Researcher: A tryptophan sits on a helix of our target, a dinitrogenase iron-molybdenum cofactor biosynthesis domain-containing protein from Pseudomonadota. The binder is a nanobody, numbered sequentially along its chain.

Target: MRVAVATPDYQTVGGHAGQARRWLVFEAEPGRAPTPAGQVELSKDQVFHHWRDEAGPHPLDGVAAVIAASAGEGFLRRMEKRGVATVMTGETDPAAAVAAWCANAVTPPKPRPIGRLLCKVRDLFSEHR

Starting nanobody: QVQLVETGGGLVQAGGSLRLSCAASGNISSFALVGWYRQAPGKQRELVAAINNVGRTNYADSVQGRFTISRDNAKNAVYLQMNSLTPEDTAVYFCNARGFIVRLDDDDYEYWGQGTQVTVSS

Structure prediction before any mutation:
């Protein structure tokens, strides 16, 4: 599956998805390291904040997910209607961010024995599940 | 909260088949990605298969051609058909589901089932 990562510099994850011009594309499969599949620079009119679906095909059409540092509610709703997941992360390495979303969490969730707070503390120690 | 329930595990002889089911308490069509993970004793949990909301599938190399993931929105379920089973497929199998909005730094973006045991005897 193809995954697009918003980037300010083609080297790091960053930016607000709706305003991002630069994107890295990865081919991602479960159980494999992500493979770089190109770079995309959107024109001003193709930045998602400014782009309308009536304008025709978009350069990022067909991705299963987009990854960014942040995304606004309008972007989130738009992507959901298109069947595209939006992934927000503090991870700065694009390949690591793609891998984390694809491989995600190596530890099964533990039962939550007492209250939400105790379960949350255990989840932090269990690598964010 | 959404709950996921796995069924269909059990004991089967090598070369046999099983079909696992993952049923959700919420609408399964509201998830961007549904997958099966497995964990054998002493090993890390690994992804087996995943299916997105438009029916695109991905498989681990170890199960490619033997296992099939499918989605039935009318039954609100995702299935894993496991054929040509070997003892190396023995594990607890977990269903996982993820929404369209994923915050990787938080722990509220995905749901897990309790798991179902699959045991393949020689």
């Amino acid at each position: 599956m193809r995954v697009a990562v918003a980037t300010p510099d083609y080297q790091t994850v960053g930016g607000h998805a709706g305003q991002a011009r630069r994107w890295l594309v990865f081919e991602a499969e479960p159980g494999r390291a992500p493979t770089p599949a190109g770079q995309v620079e959107l024109s001003k009119d193709q930045v998602f904040h400014h782009w309308r679906d009536e304008a025709g095909p978009h350069p990022l059409d067909g991705v299963a997910a987009v990854i960014a540092a942040s995304a606004g509610e309008g972007f989130l709703r738009r992507m959901e209607k298109r069947g595209v997941a939006t992934v927000m992360t503090g991870e700065t390495d694009p390949a690591a961010a793609v891998a984390a979303w694809c491989a995600n969490a190596v530890t099964p969730p533990k039962p939550r024995p007492i209250g939400r707070l105790l379960c949350k503390v255990r989840d932090l120690f269990s690598e964010h599940r | 909260q959404v709950q996921l329930v796995e069924t269909g595990g059990g004991l089967v002889q090598a070369g046999g088949s099983l079909r696992l089911s993952c049923a959700a308490s919420g609408n399964i069509s509201s998830f961007a990605l549904v997958g099966w993970y497995r964990q054998a004793p002493g090993k890390q949990r690994e992804l087996v298969a995943a299916i997105n909301n438009v029916g695109r599938t991905n498989y681990a190399d170890s199960v490619q051609g033997r296992f099939t993931i499918s989605r039935d929105n009318a039954k609100n379920a995702v299935y894993l058909q496991m054929n040509s089973l070997t003892p190396e497929d023995t594990a607890v199998y977990f269903c996982n589901a993820r929404g369209f909005i994923v915050r990787l730094d938080d722990d509220d973006y995905e749901y897990w089932g309790q798991g179902t045991q699959v045991t393949v005897s020689s």

Modeller: That is the target's Trp101, near a strand running from Ala85 to Thr89. All structures and outcomes here come from computation, not experiment.

Researcher: The first candidate is R98T/V102I, in CDR3. Arg98 hydrogen-bonds to the backbone of target Trp101, while Val102 pairs with the target's backbone at Thr86 and Met88 and touches Val87 and Trp101.

Modeller: It ranks lower than the start, with no reliable placement. Threonine may lack arginine's reach, or isoleucine may crowd the strand.

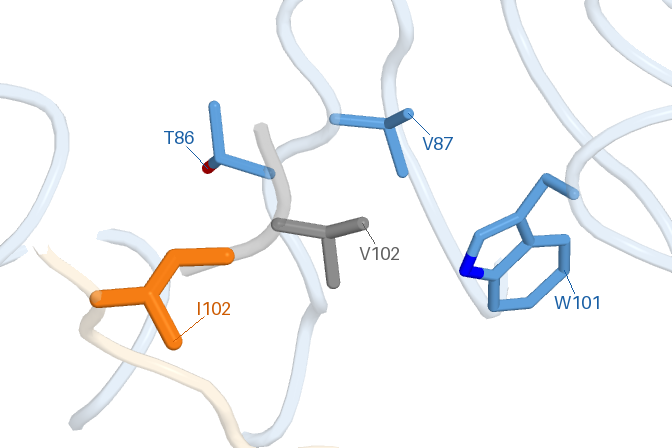
V102I overlaid on the earlier pose near Thr86, Val87 and Trp101, with the old side chain gray, the new one orange and target residues blue. Here and below, any dashes link polar atoms that lie close in one sampled model; the discussion ignores those that don't recur across predictions.

Researcher: What about L104K/D108L? Leu104 rests against target Val87, Thr89 and Ala100 and bonds to Met88's backbone. Asp108 has no lasting contact.

Modeller: This is a poorer predicted binder, and its position is uncertain. Lysine may bring charge into a largely nonpolar patch, though either change could be responsible.

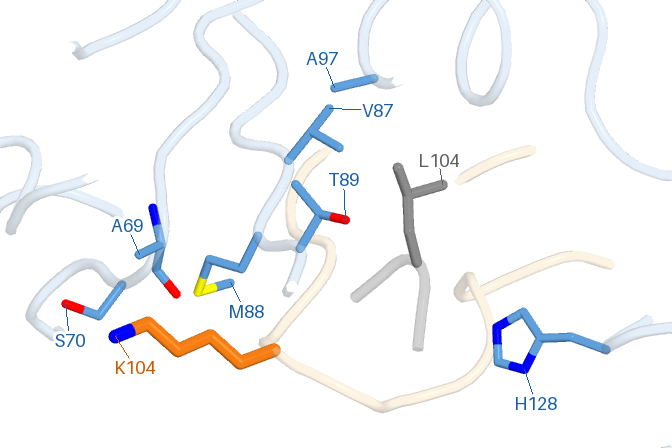
L104K overlaid on the earlier pose near target Val87, Met88, Thr89 and Ala97.

Researcher: And N58V/R98H? Asn58, in CDR2, touches target Pro30, and Arg98 has its bond to Trp101.

Modeller: The pair is computed to be unfavorable, leaving the docking unresolved. Histidine, like threonine, may be too short to replace arginine, but neither is tried alone.

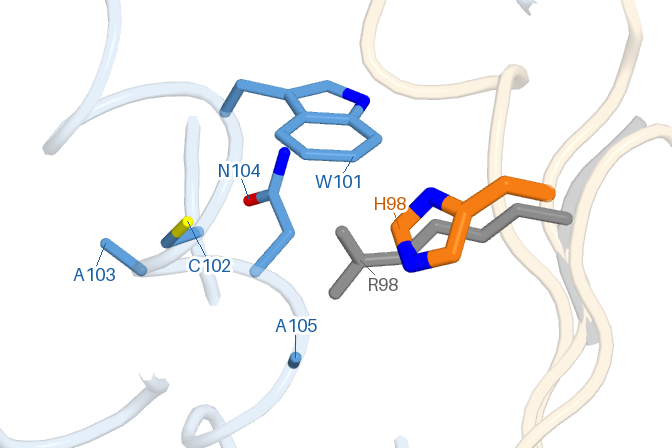
R98H beside target Trp101, Asn104 and Ala105.

Researcher: E110N changes a CDR3 glutamate that only grazes target Ala105.

Modeller: It ranks higher and becomes the current lead. Asn110 brushes target Asn104 and Ala105, and the nanobody shifts, bringing its framework Tyr37 against Ala105. A shorter, neutral side chain may sit more easily by this helix.

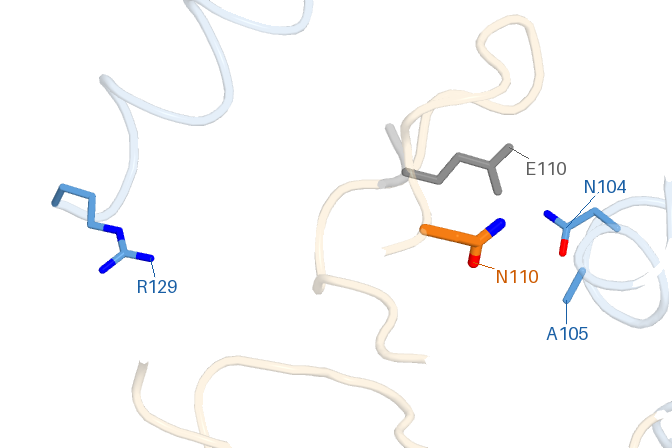
E110N near target Asn104, Ala105 and Arg129.

Researcher: How does F100W/L104T fare? Phe100 lies against target Glu80, Gly83 and Val84 and bonds to Thr86's backbone. Leu104 now also reaches Trp101.

Modeller: It is predicted to be severely damaging, with no dependable binding mode. Tryptophan could be too bulky, and threonine could cover too little of leucine's patch.

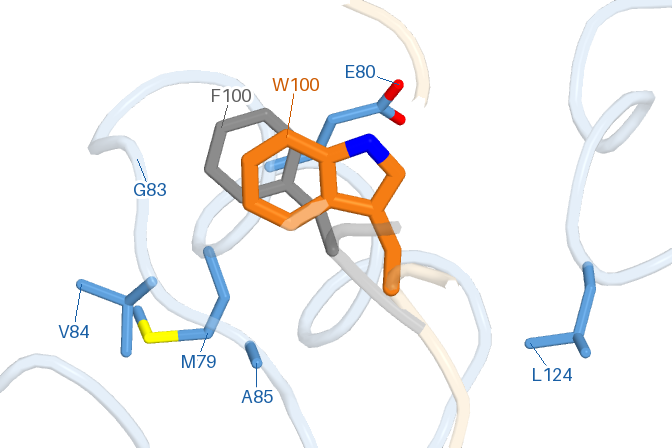
F100W among target Met79, Glu80, Gly83 and Val84.

Researcher: V34M alters a CDR1 residue without any regular target contact.

Modeller: It is predicted to be tolerated, ranking about level, and is not carried forward. Methionine also stays clear of the target, which probably explains why.

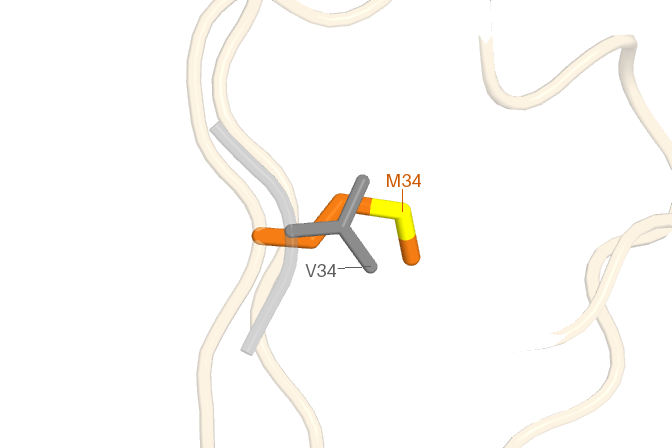
V34M, with no target residue close enough to draw.

Researcher: Take G99F/D105W. Gly99 skims target Ala85, and Asp105 hydrogen-bonds to the backbone of target Gly90.

Modeller: That ranks far lower, and no trustworthy complex emerges. Large rings flanking the paired stretch of CDR3 may not fit, and Asp105's bond may be lost.

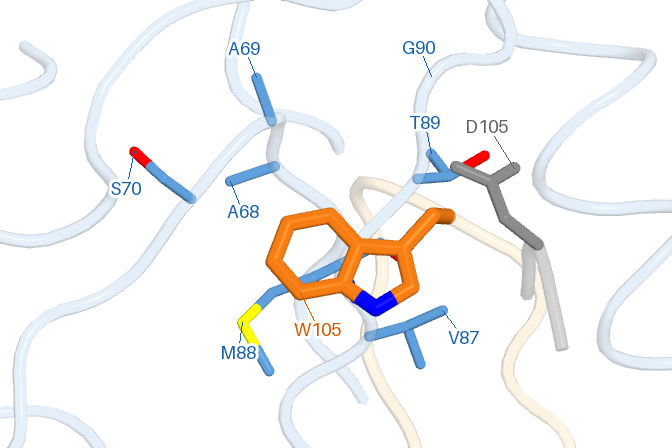
D105W overlaid on the earlier pose near target Met88, Thr89 and Gly90.

Researcher: What of I101V/L104F? Ile101 touches target Leu76, and Leu104 sits between the target's strand and helix.

Modeller: It is computed to be unfavorable. Val101 still meets Leu76 and Phe104 keeps leucine's packing partners, but the pose moves and the backbone bond to Met88 disappears. The ring may push the strands apart, although valine could contribute.

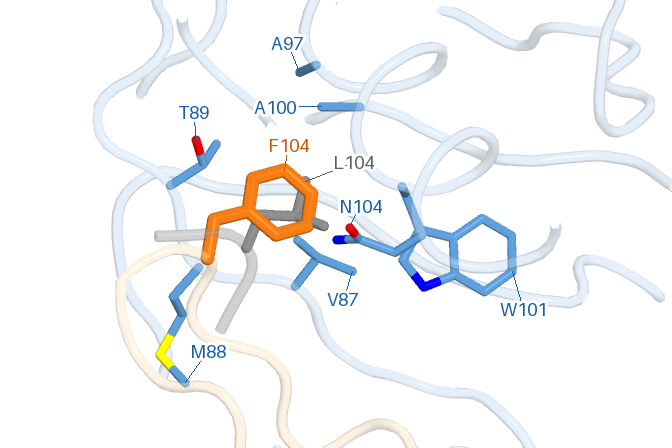
L104F near target Val87, Met88, Thr89, Ala100 and Trp101.

Researcher: F100S/D105E replaces the ring by target Gly83 and the aspartate bonded to Gly90.

Modeller: The result is a much poorer predicted binder, without a credible placement. Serine gives up the ring's surface, and glutamate may be too long for aspartate's bond.

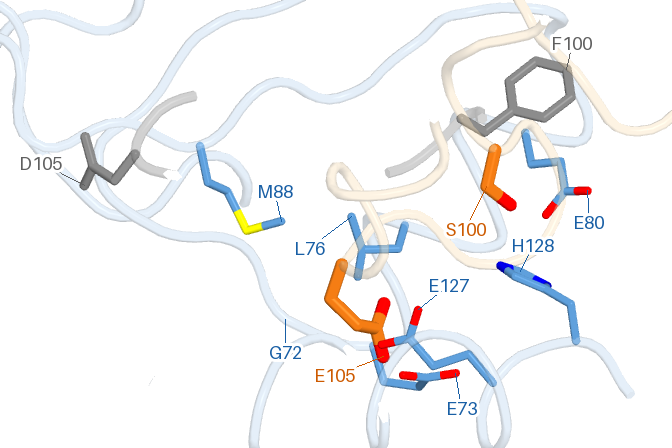
F100S/D105E overlaid on the earlier pose, with target Leu76, Glu80 and Met88.

Researcher: And F100S/L104D, changing that ring along with the leucine against target Val87 and Trp101?

Modeller: It ranks far lower, with the arrangement in doubt. Both hydrophobic side chains become polar, and burying aspartate would probably be costly.

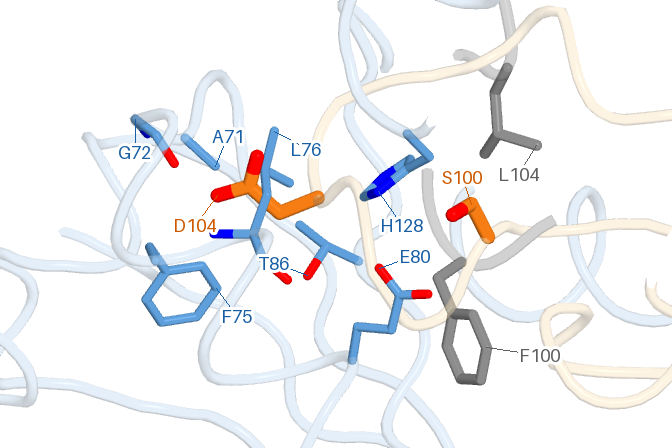
F100S/L104D overlaid on the earlier pose, with target Leu76, Glu80 and Thr86.

Researcher: In I101W/N110Q, the old residues touch target Leu76 and, lightly, Asn104 and Ala105.

Modeller: This is predicted to be damaging. The binder's new tryptophan reaches target Glu73, Leu76, Arg77 and Glu127 and hydrogen-bonds to Glu80. However, the pose shifts, Gln110 has no persistent contact, and binder Tyr37 leaves Ala105 and Val106. Gains on one side apparently fail to offset losses on the other.

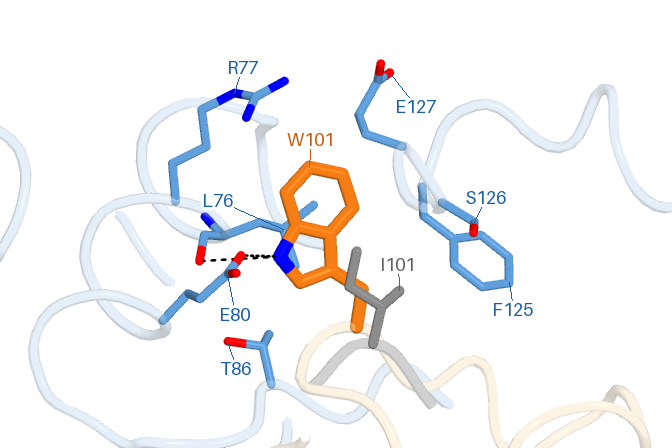
I101W near target Leu76, Arg77, Glu80 and Glu127.

Researcher: Y59T changes a CDR2 tyrosine that doesn't engage the target.

Modeller: It ranks about the same, so the current lead stands. The pose moves, but threonine makes no stable contact either.

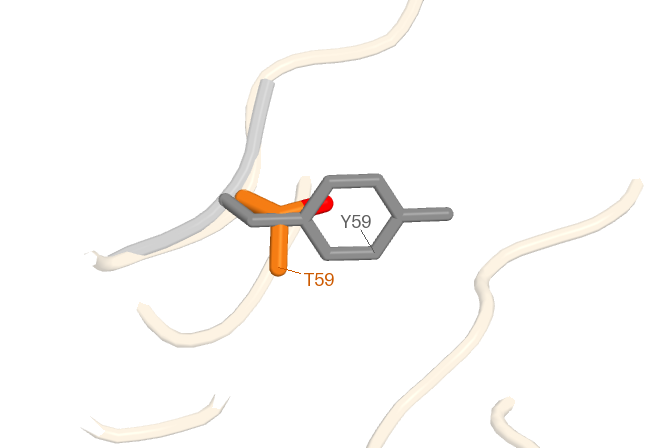
Y59T, with the old binder overlaid on the new pose and no target residue near enough to draw.

Researcher: What does D105L do alone, replacing the aspartate bonded to target Gly90?

Modeller: It is computed to be highly unfavorable, and the nanobody has no convincing placement. This isolates position 105. Aspartate's short polar side chain probably secures the bond or the loop's shape, which would also fit the tryptophan and glutamate results.

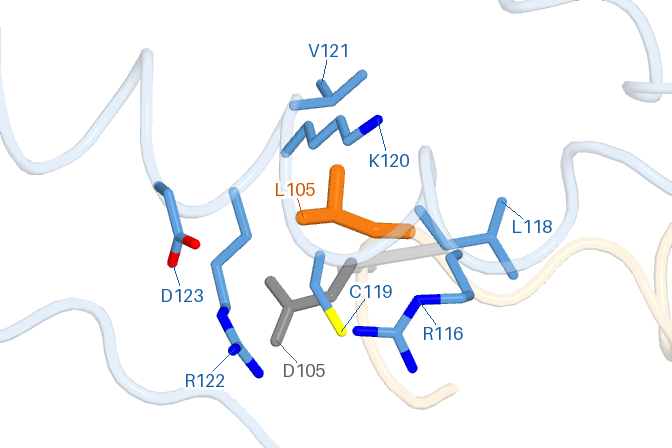
D105L near target Arg116, Leu118 and Lys120.

Researcher: Consider D106S/Y111G. Asp106 glances off target Arg112 and Arg116, and Tyr111 has no consistent contact.

Modeller: It ranks lower, with an uncertain pose. Such faint contacts explain little, though glycine might loosen the base of CDR3.

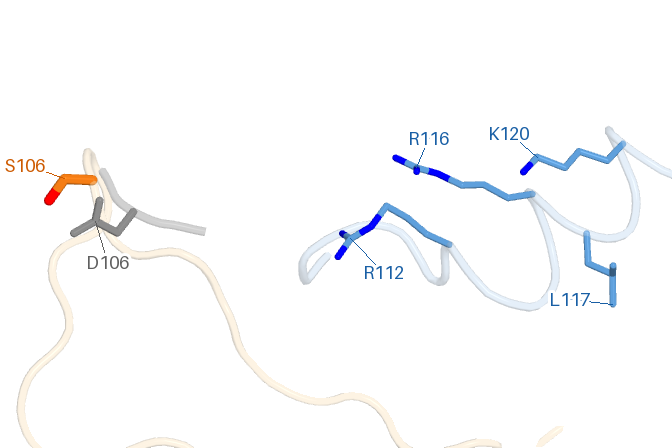
D106S near target Arg112, Arg116 and Lys120.

Researcher: How about N53S/Y109I? Asn53, in CDR2, just reaches target Gly83, while Tyr109, in CDR3, holds no contact.

Modeller: The pair is predicted to be advantageous and becomes the current lead. Ser53 grazes target Glu80 and Gly83, and Ile109 stays off the target. Binder Asn52 gains a hydrogen bond to Gly83's backbone, Val54 settles against Gly83, and Arg45 meets target Pro109, while binder Asp61 loses a salt bridge to target Arg32. Serine may let CDR2 come closer, but the changes aren't separated.

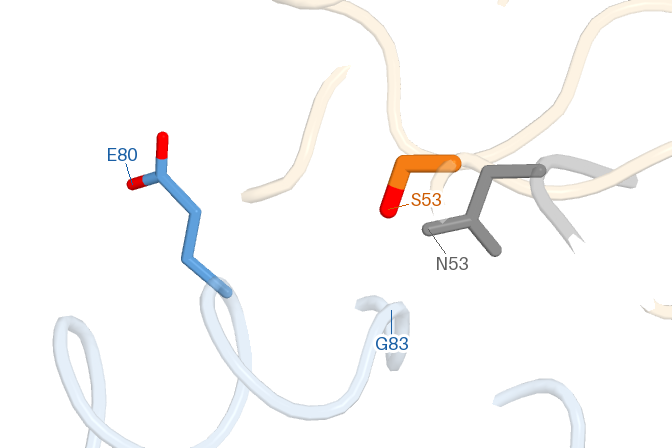
N53S beside target Glu80 and Gly83.

Researcher: V34M/D107Y revisits the noncontacting Val34 and replaces Asp107, which forms a salt bridge with target Arg116.

Modeller: It is a far better predicted binder and takes the lead. Neither new residue keeps a target contact. Binder Tyr37 gains target Pro30, while binder Arg45 and Trp112 leave Pro109, and Trp112 loses a backbone bond to target Thr107. The contacts don't explain so large a gain. V34M's earlier neutrality points toward D107Y, but that was in a different background.

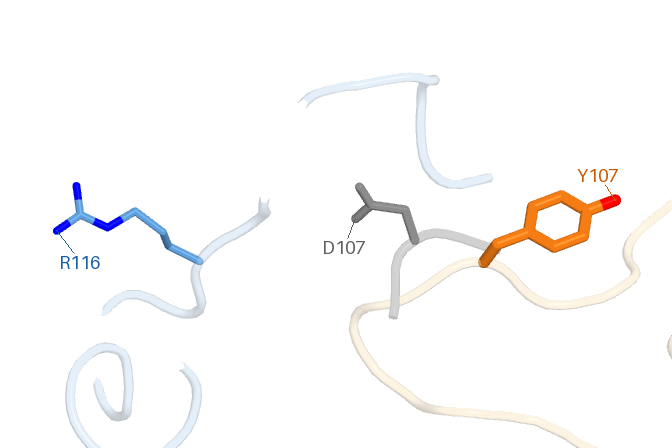
D107Y near target Arg116.

Researcher: Which design is best overall?

Modeller: That one, carrying V34M/N53S/D107Y/Y109I/E110N. It ranks far higher than the start, and its interface is predicted with confidence.

Final nanobody: QVQLVETGGGLVQAGGSLRLSCAASGNISSFALMGWYRQAPGKQRELVAAINSVGRTNYADSVQGRFTISRDNAKNAVYLQMNSLTPEDTAVYFCNARGFIVRLDDYDINYWGQGTQVTVSS

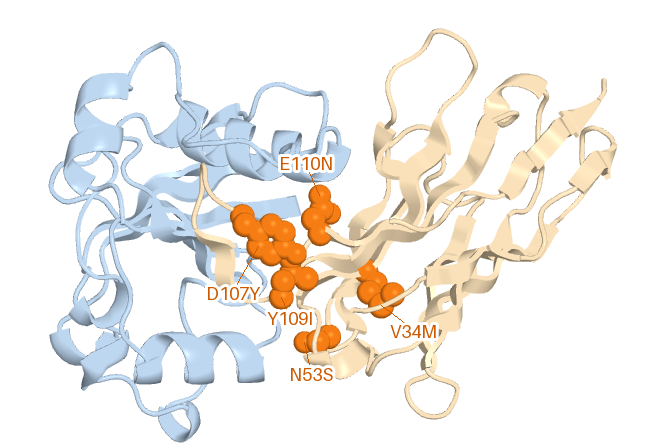
The final complex, with the target pale blue, the binder pale orange and side chains that differ from the start as orange spheres.

Researcher: So what does this target want from a binder?

Modeller: The predictions favor a CDR3 that pairs with the target's backbone at Thr86 and Met88 through Phe100, Val102 and Leu104. The leading designs keep an aromatic ring at binder position 100 by target Gly83, and medium or small aliphatic side chains at 101 against Leu76 and at 102 and 104 against Val87 and Trp101. Long Arg98 reaches Trp101's backbone. These positions were only changed in pairs, so their individual importance is inferred.

Around that core, the predictions favor neutral Asn110, which ends up bonded to target Asn104's backbone, along with CDR2 close to Gly83 and binder Tyr37 against Pro30, Ala105 and Val106. They favor keeping Asp105, even though its Gly90 bond is not among the final contacts, whereas the salt bridge to Arg116 appears dispensable. They disfavor candidates that put charge, small polar groups or extra bulk into the paired stretch, even when a larger residue adds contacts.